# Minibinder design against a Flavobacteriaceae DUF3997 domain-containing protein

Target sequence: MALLTILTLNSCFVFDNDSDKIIGNYEVSWIDTPKTRAVCERFSSTGCSVLVSEYVYAVGHNSEFIIVKQHPTSGFENNYEIDTTKTNYFILDIREESKVIGPMTRLDFDKKVLELNISNIAFDQIYPKNL

Starting binder: QLSPETAAEIAELMADFAENKRTIFELMQAAVDAGDEEEYRRLRLEFLLSMKWFKKELRRLQAQ

Folding the sequences together gives this model.
Amino acid sequence: MALLTILTLNSCFVFDNDSDKIIGNYEVSWIDTPKTRAVCERFSSTGCSVLVSEYVYAVGHNSEFIIVKQHPTSGFENNYEIDTTKTNYFILDIREESKVIGPMTRLDFDKKVLELNISNIAFDQIYPKNL
Amino acid sequence: QLSPETAAEIAELMADFAENKRTIFELMQAAVDAGDEEEYRRLRLEFLLSMKWFKKELRRLQAQ
Repeated sequence: MALLTILTLNSCFVFDNDSDKIIGNYEVSWIDTPKTRAVCERFSSTGCSVLVSEYVYAVGHNSEFIIVKQHPTSGFENNYEIDTTKTNYFILDIREESKVIGPMTRLDFDKKVLELNISNIAFDQIYPKNL
Repeated sequence: QLSPETAAEIAELMADFAENKRTIFELMQAAVDAGDEEEYRRLRLEFLLSMKWFKKELRRLQAQ
């Protein structure tokens, strides 16, 4: 009852946000500030599972895999920092269920790409590296 | 004026959101108890995104 009352009030969310589709139910989304850009999978009309947390700055895909570049972060809300000097690589196997491979170094990522025979996937959805 | 079908869709949407919120908040509390800073941030982001999508879907249903 209280939740329904609160949700039916004529108030707007104050947070800026955006999302880009990758493929199917997978998207790149952020809220409040682009610094929260992450990869998530929609599993319902209101549910999105974060598979690669902020800060994602590049993705690419084919019908079976998503590749991701991420700057790691540290700290809680008051001391949150993005380390733009480091890149973590991820591969999402989207064939049957979302399996996240990573975080990986560039070297380990290159090896996995050859192993999976996906060297032809390009990072073609690109976002600012430095915020 | 809402049709009975639209009213039912809104009720289902609110129930789904409430269940998702309950699950996420339980996991967030567990992350706090464990001192798992990264997991807390991940779960907080999941909740904020779910609020975004909930608001968007609610507005769509109210407009039909």

All structures and binding outcomes here are predictions, with no experimental affinity data behind them.

## Around target F76, E77 and F13

Introduced into the starting design, V32Y/R44K produces a predicted gain in binding. Binder V32, on helix 1, has no steady partner, whereas tyrosine reaches the ring of target F76. On helix 2, R44 only rests against target E77, while lysine forms a salt bridge with it. Either substitution could be responsible. This mutant becomes the reference, the design on which subsequent mutants are built and against which they are judged.

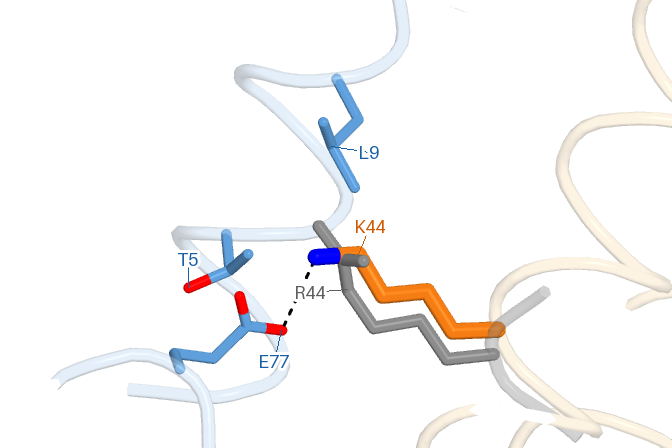
R44K beside target E77, with the old side chain in gray, the new one in orange and target residues in blue. The close-ups each come from a single predicted structure, whose polar contacts are dashed; the text follows the consensus of the predictions, so the two can differ.

With G35W/L48I/M51T in place, the binder is predicted to underperform the reference by a wide margin. It cannot be placed reliably on the target, so its contacts are unknown. In the reference, loop residue G35 grazes target F76, while L48 and M51 on helix 2 lie against target I31 and F13. Bulk in the loop or β-branched side chains in the helix could each be disruptive.

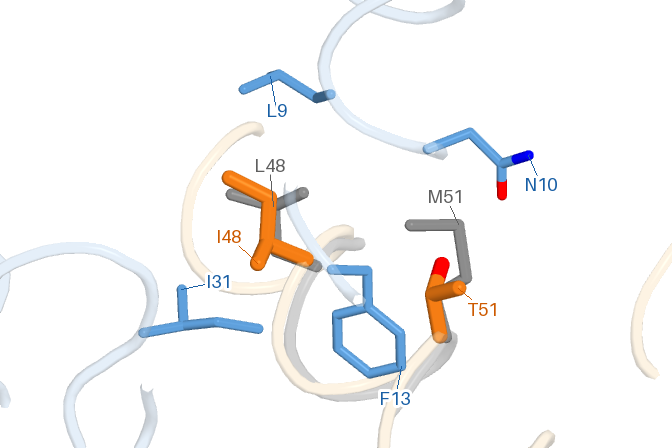
L48I/M51T laid onto the reference pose, near target F13 and I31.

## Helix 2 and the target's strands

The short version for Y40D/K52V/W53H: likely much better binding. Binder position 40 gives up its contact with target F76. K52 had hydrogen-bonded to target N17 and S19; valine instead offers a compact nonpolar surface to target N17 and I31. Histidine keeps the tryptophan's contacts with target R42 and T46 using a smaller ring. Meanwhile binder D16, on helix 1, gains hydrogen bonds to target S44 and T46, suggesting that the smaller side chains let the binder settle against that loop. All three substitutions enter the reference.

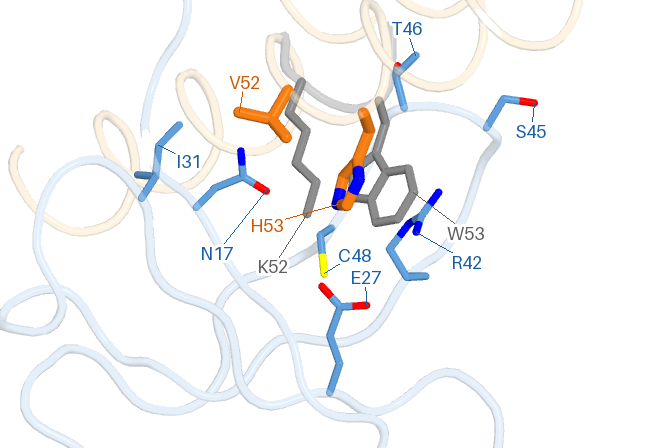
W53H/K52V among target N17, I31, R42 and T46.

Here's what Y32L/V52K/H53W does to this binder: it sharply lowers predicted affinity. Neither tyrosine nor leucine at 32 has a steady partner now. Lysine trades the valine's contacts for a salt bridge with target D18 and a hydrogen bond to target S29, and tryptophan extends to target S19. Binder K55 and K56 lose their hydrogen bonds to target F13 and N17, so the larger residues may displace this end of helix 2.

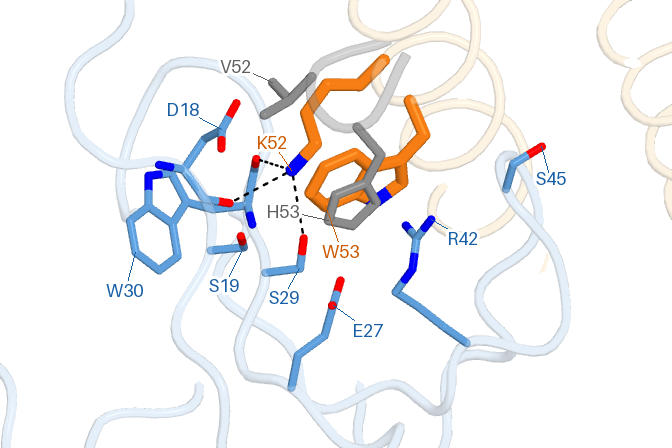
H53W/V52K near target D18, S19, S29 and R42.

With L49Y, the binder may well bind the target far less avidly. Binder L49 sits loosely among target S29, I31, C40, T46 and V50, but the tyrosine mutant yields no trustworthy complex. The space around the leucine is probably too small for a phenol ring.

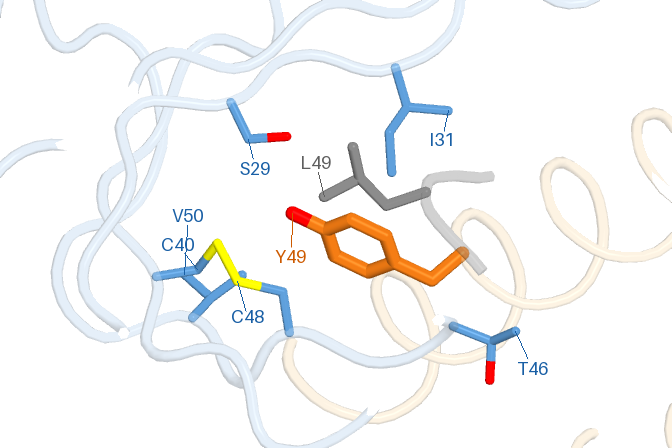
L49Y near target S29, I31, C40 and V50.

Introduced alone into the reference, H53W produces a large predicted loss in binding. Tryptophan retains the contacts with target R42 and T46 and adds target E27, G47 and C48, yet binder D16 loses its hydrogen bonds to target S44 and T46. The bigger ring seems to gain local contact at the expense of helix 1, which argues for keeping histidine.

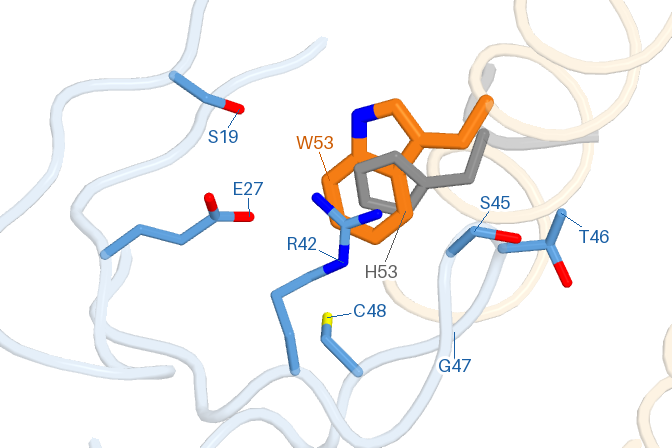
H53W beside target E27, R42, T46 and C48.

## The target's S44–T46 loop and V50

With D16Q/Y32V in place, the binder falls far short of the reference in predicted binding, and its position on the target is uncertain. Binder Y32 has no steady contact to lose, so suspicion falls on D16. Its short carboxylate suits the hydroxyls of target S44 and T46 and the backbone of T46, which a longer, neutral glutamine may engage poorly.

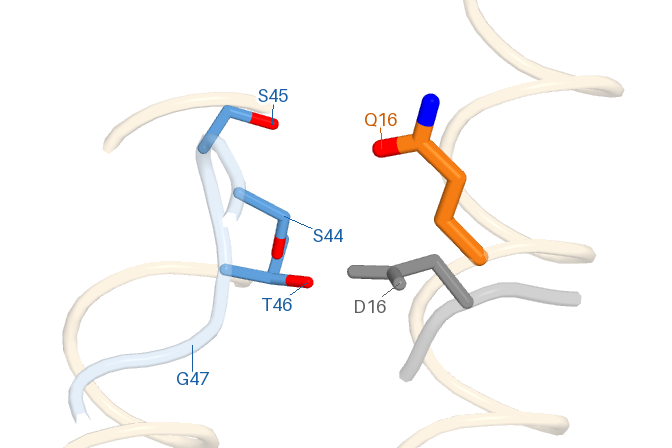
D16Q at the loop bearing target S44, S45 and T46.

For D16N/E37R/E46L, the short version is likely much worse binding, again without a dependable model of the complex. Asparagine removes the charge at binder 16, and arginine reverses it at binder 37, next to target F76. Leucine at 46 has no polar side chain to replace the hydrogen bond from E46 to the backbone of target V50. Their separate effects cannot be told apart.

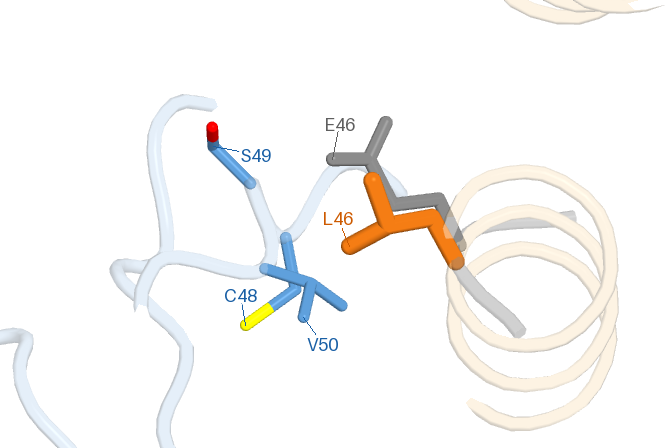
E46L laid onto the reference pose, by target S49 and V50.

Here's what L45F does: it raises predicted affinity. Binder L45 contacts only target V50, whereas phenylalanine spreads over target W30, I31, T36, A38 and V50. A broad, flat ring appears to fill this largely nonpolar patch better. Nearby, binder L49 settles against target S29 and C48, and binder H53 gains a hydrogen bond to target E27. F45 joins the reference.

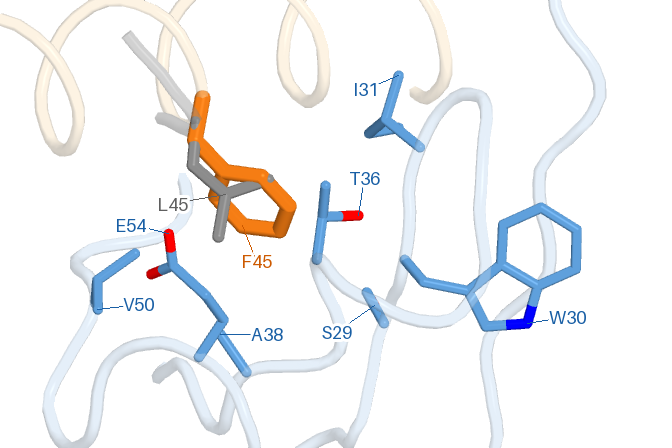
L45F against target W30, I31, T36, A38 and V50.

## Along the contact face of helix 2

With L49Y on the F45 background, the binder may well bind much less avidly. Where leucine contacts target S29, I31 and C48, tyrosine leaves S29, reaches T46 and G47, and hydrogen-bonds to target E27. On helix 1, binder D16 loses its bond to the target T46 backbone, and binder F17 and N20 come away from target T46 and F43. As with tryptophan at 53, a large ring here seems to push helix 1 off the loop.

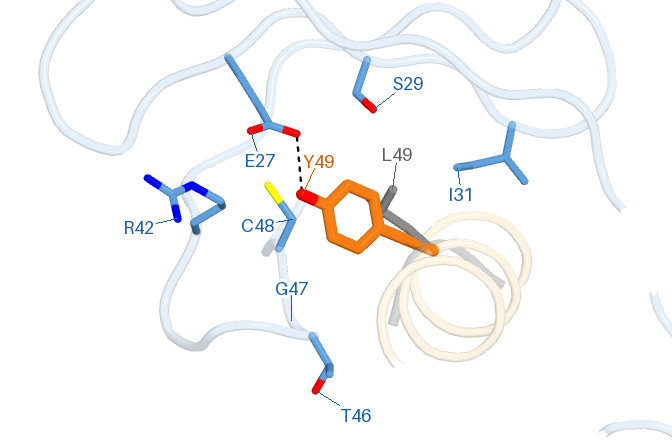
L49Y among target E27, I31, T46 and C48.

Introduced into the reference, R42K/S50A/V52K produces a predicted loss in binding. Binder positions 42 and 50 keep their contacts with target V50 and T46, respectively. Lysine at 52 leaves target I31 and hydrogen-bonds to the backbone of target F13 and F15, while binder H53 loses its bond to target E27. These new polar contacts may not repay the valine's lost nonpolar fit, though lysine is not tested alone.

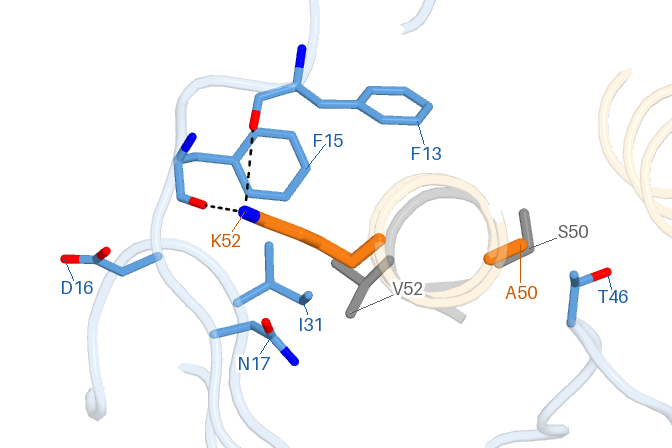
V52K/S50A near target F13, F15, N17 and T46.

With D40Y/L49Y/V52K in place, the binder is expected to underperform the reference badly. Binder Y40 reaches target F76 and E77, Y49 again bonds to target E27, and K52 exchanges target I31 for F15. The whole binder shifts, and its D16 loses the hydrogen bonds to target S44 and T46. L49Y is already damaging alone, so this mutant says little about the other substitutions.

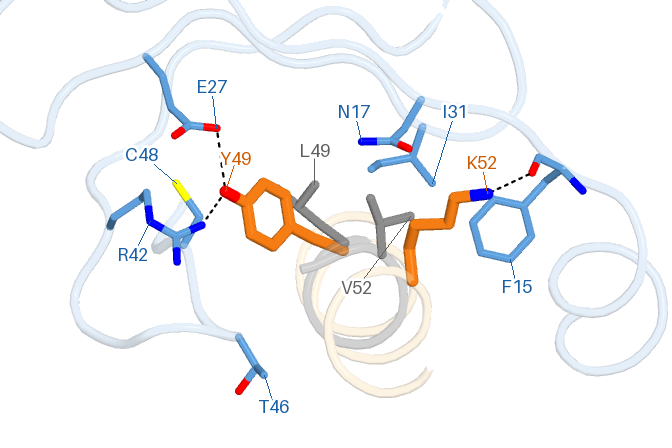
L49Y/V52K near target F15, N17, E27 and C48.

The short version for D40Y by itself: likely far worse binding. Aspartate has no steady partner, while tyrosine lies against target F76 and E77 and hydrogen-bonds to E77. Binder Y32 and E37 also gain contacts with this loop, but binder D16 again lets go of target S44 and T46. Engaging the F76 loop this closely may tilt the binder away from a more valuable site.

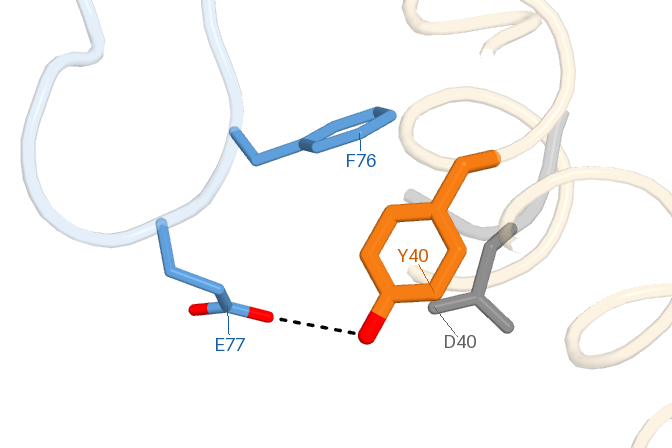
D40Y beside target F76 and E77.

## Where both helices meet the target

Here's what F17E/F45M/S50A does: it greatly lowers predicted affinity. Binder F17 covers target L9 and T46, whereas glutamate only brushes T46, as does alanine at 50. Methionine at 45 keeps target W30, I31 and V50 but misses T36 and A38, and the binder's D16 bonds to the loop disappear. Reduced nonpolar coverage by both helices is a plausible cause.

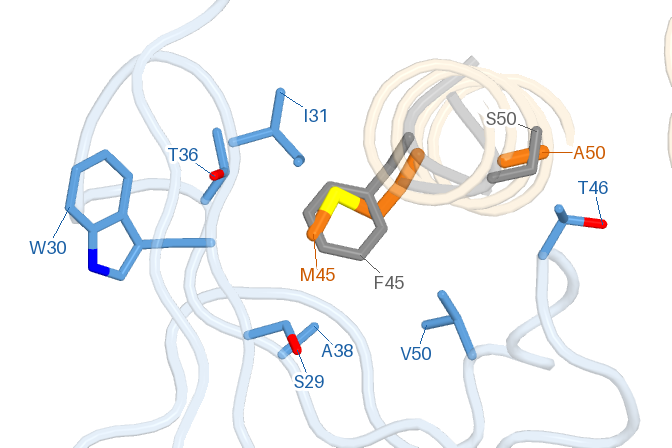
F45M/S50A near target W30, I31, T46 and V50.

With N20R, the binder may well bind far less avidly. The amide of binder N20 hydrogen-bonds to target S44 and T46. Arginine keeps the contact with target F43 but makes neither bond, probably because it is too long for such close partners. Binder F54 also loses contact with target L9.

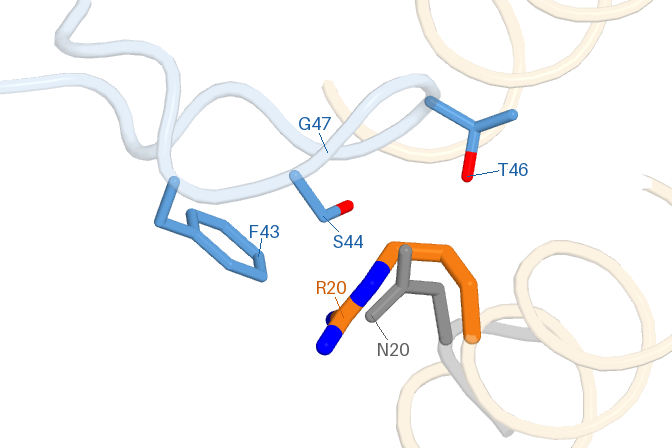
N20R beside target F43, S44 and T46.

Introduced into the reference, D16S/E46D/L48A produces a large predicted loss in binding and leaves the binding mode unresolved. Each substitution shortens a contacting binder side chain: D16 at the target's S44–T46 loop, E46 at the target V50 backbone, and L48 on target I31. Any of them might now fall short of its partner.

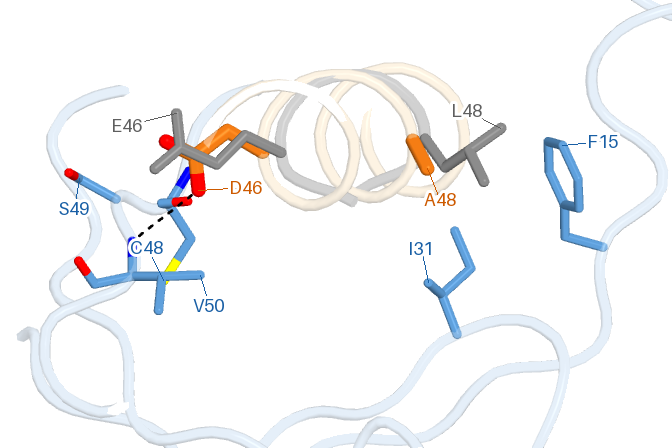
E46D/L48A near target I31, S49 and V50.

With F45Y/S50G/V52K in place, the binder is predicted to do far worse than the reference, and no credible placement emerges. Tyrosine would bring a hydroxyl to the patch around target W30 and A38. Glycine removes the side chain facing target T46 and may weaken helix 2, while lysine replaces the valine on target I31. No single cause can be assigned.

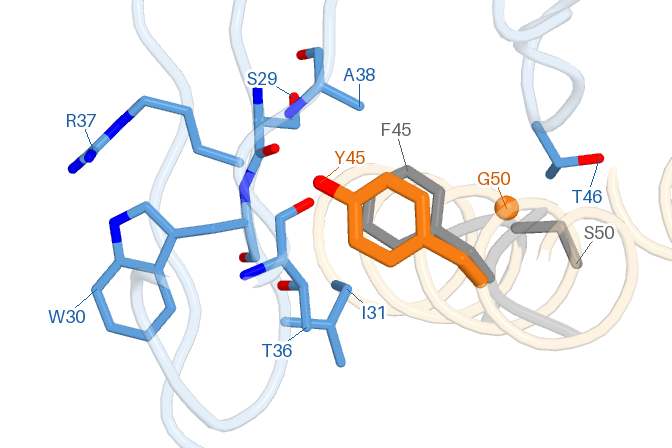
F45Y/S50G laid onto the reference pose, near target W30, A38 and T46.

## What this target wants

The best design overall carries V32Y/Y40D/R44K/L45F/K52V/W53H. It has a confidently modelled interface and is predicted to bind far better than the starting design.

Final binder: QLSPETAAEIAELMADFAENKRTIFELMQAAYDAGDEEEDRRLKFEFLLSMVHFKKELRRLQAQ

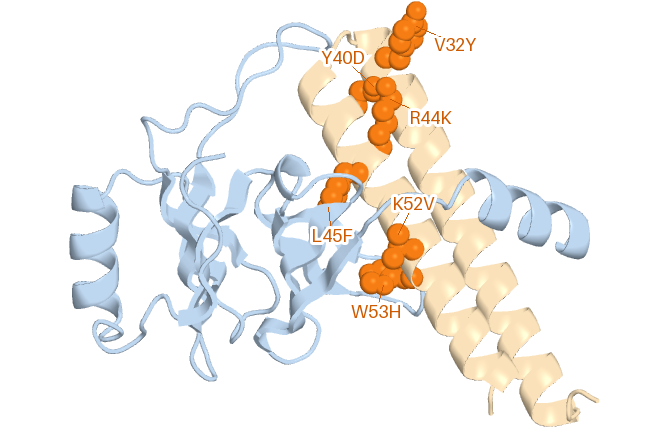
The final complex, with the target in pale blue, the binder in pale orange and side chains that differ from the start as orange spheres.

The predictions favor short polar side chains at binder 16 and 20, aspartate and asparagine, hydrogen-bonding to target S44 and T46. Loss of these bonds repeatedly accompanies weaker predicted binding. They also favor phenylalanine at 45 on the target's W30/I31/V50 patch, leucine at 49, and histidine at 53 beside target E27 and R42.

On less direct evidence, from combined substitutions only, they favor keeping binder F17 against target L9 and T46, binder E46 at the target V50 backbone, and nonpolar binder L48 and V52 on target I31.

They disfavor tyrosine at binder 40 or 49, tryptophan at 53 and arginine at 20. In the models, added bulk pays at 45, whereas at 40, 49 and 53 it wins local contacts but appears to loosen the hold of helix 1 on the target's S44–T46 loop.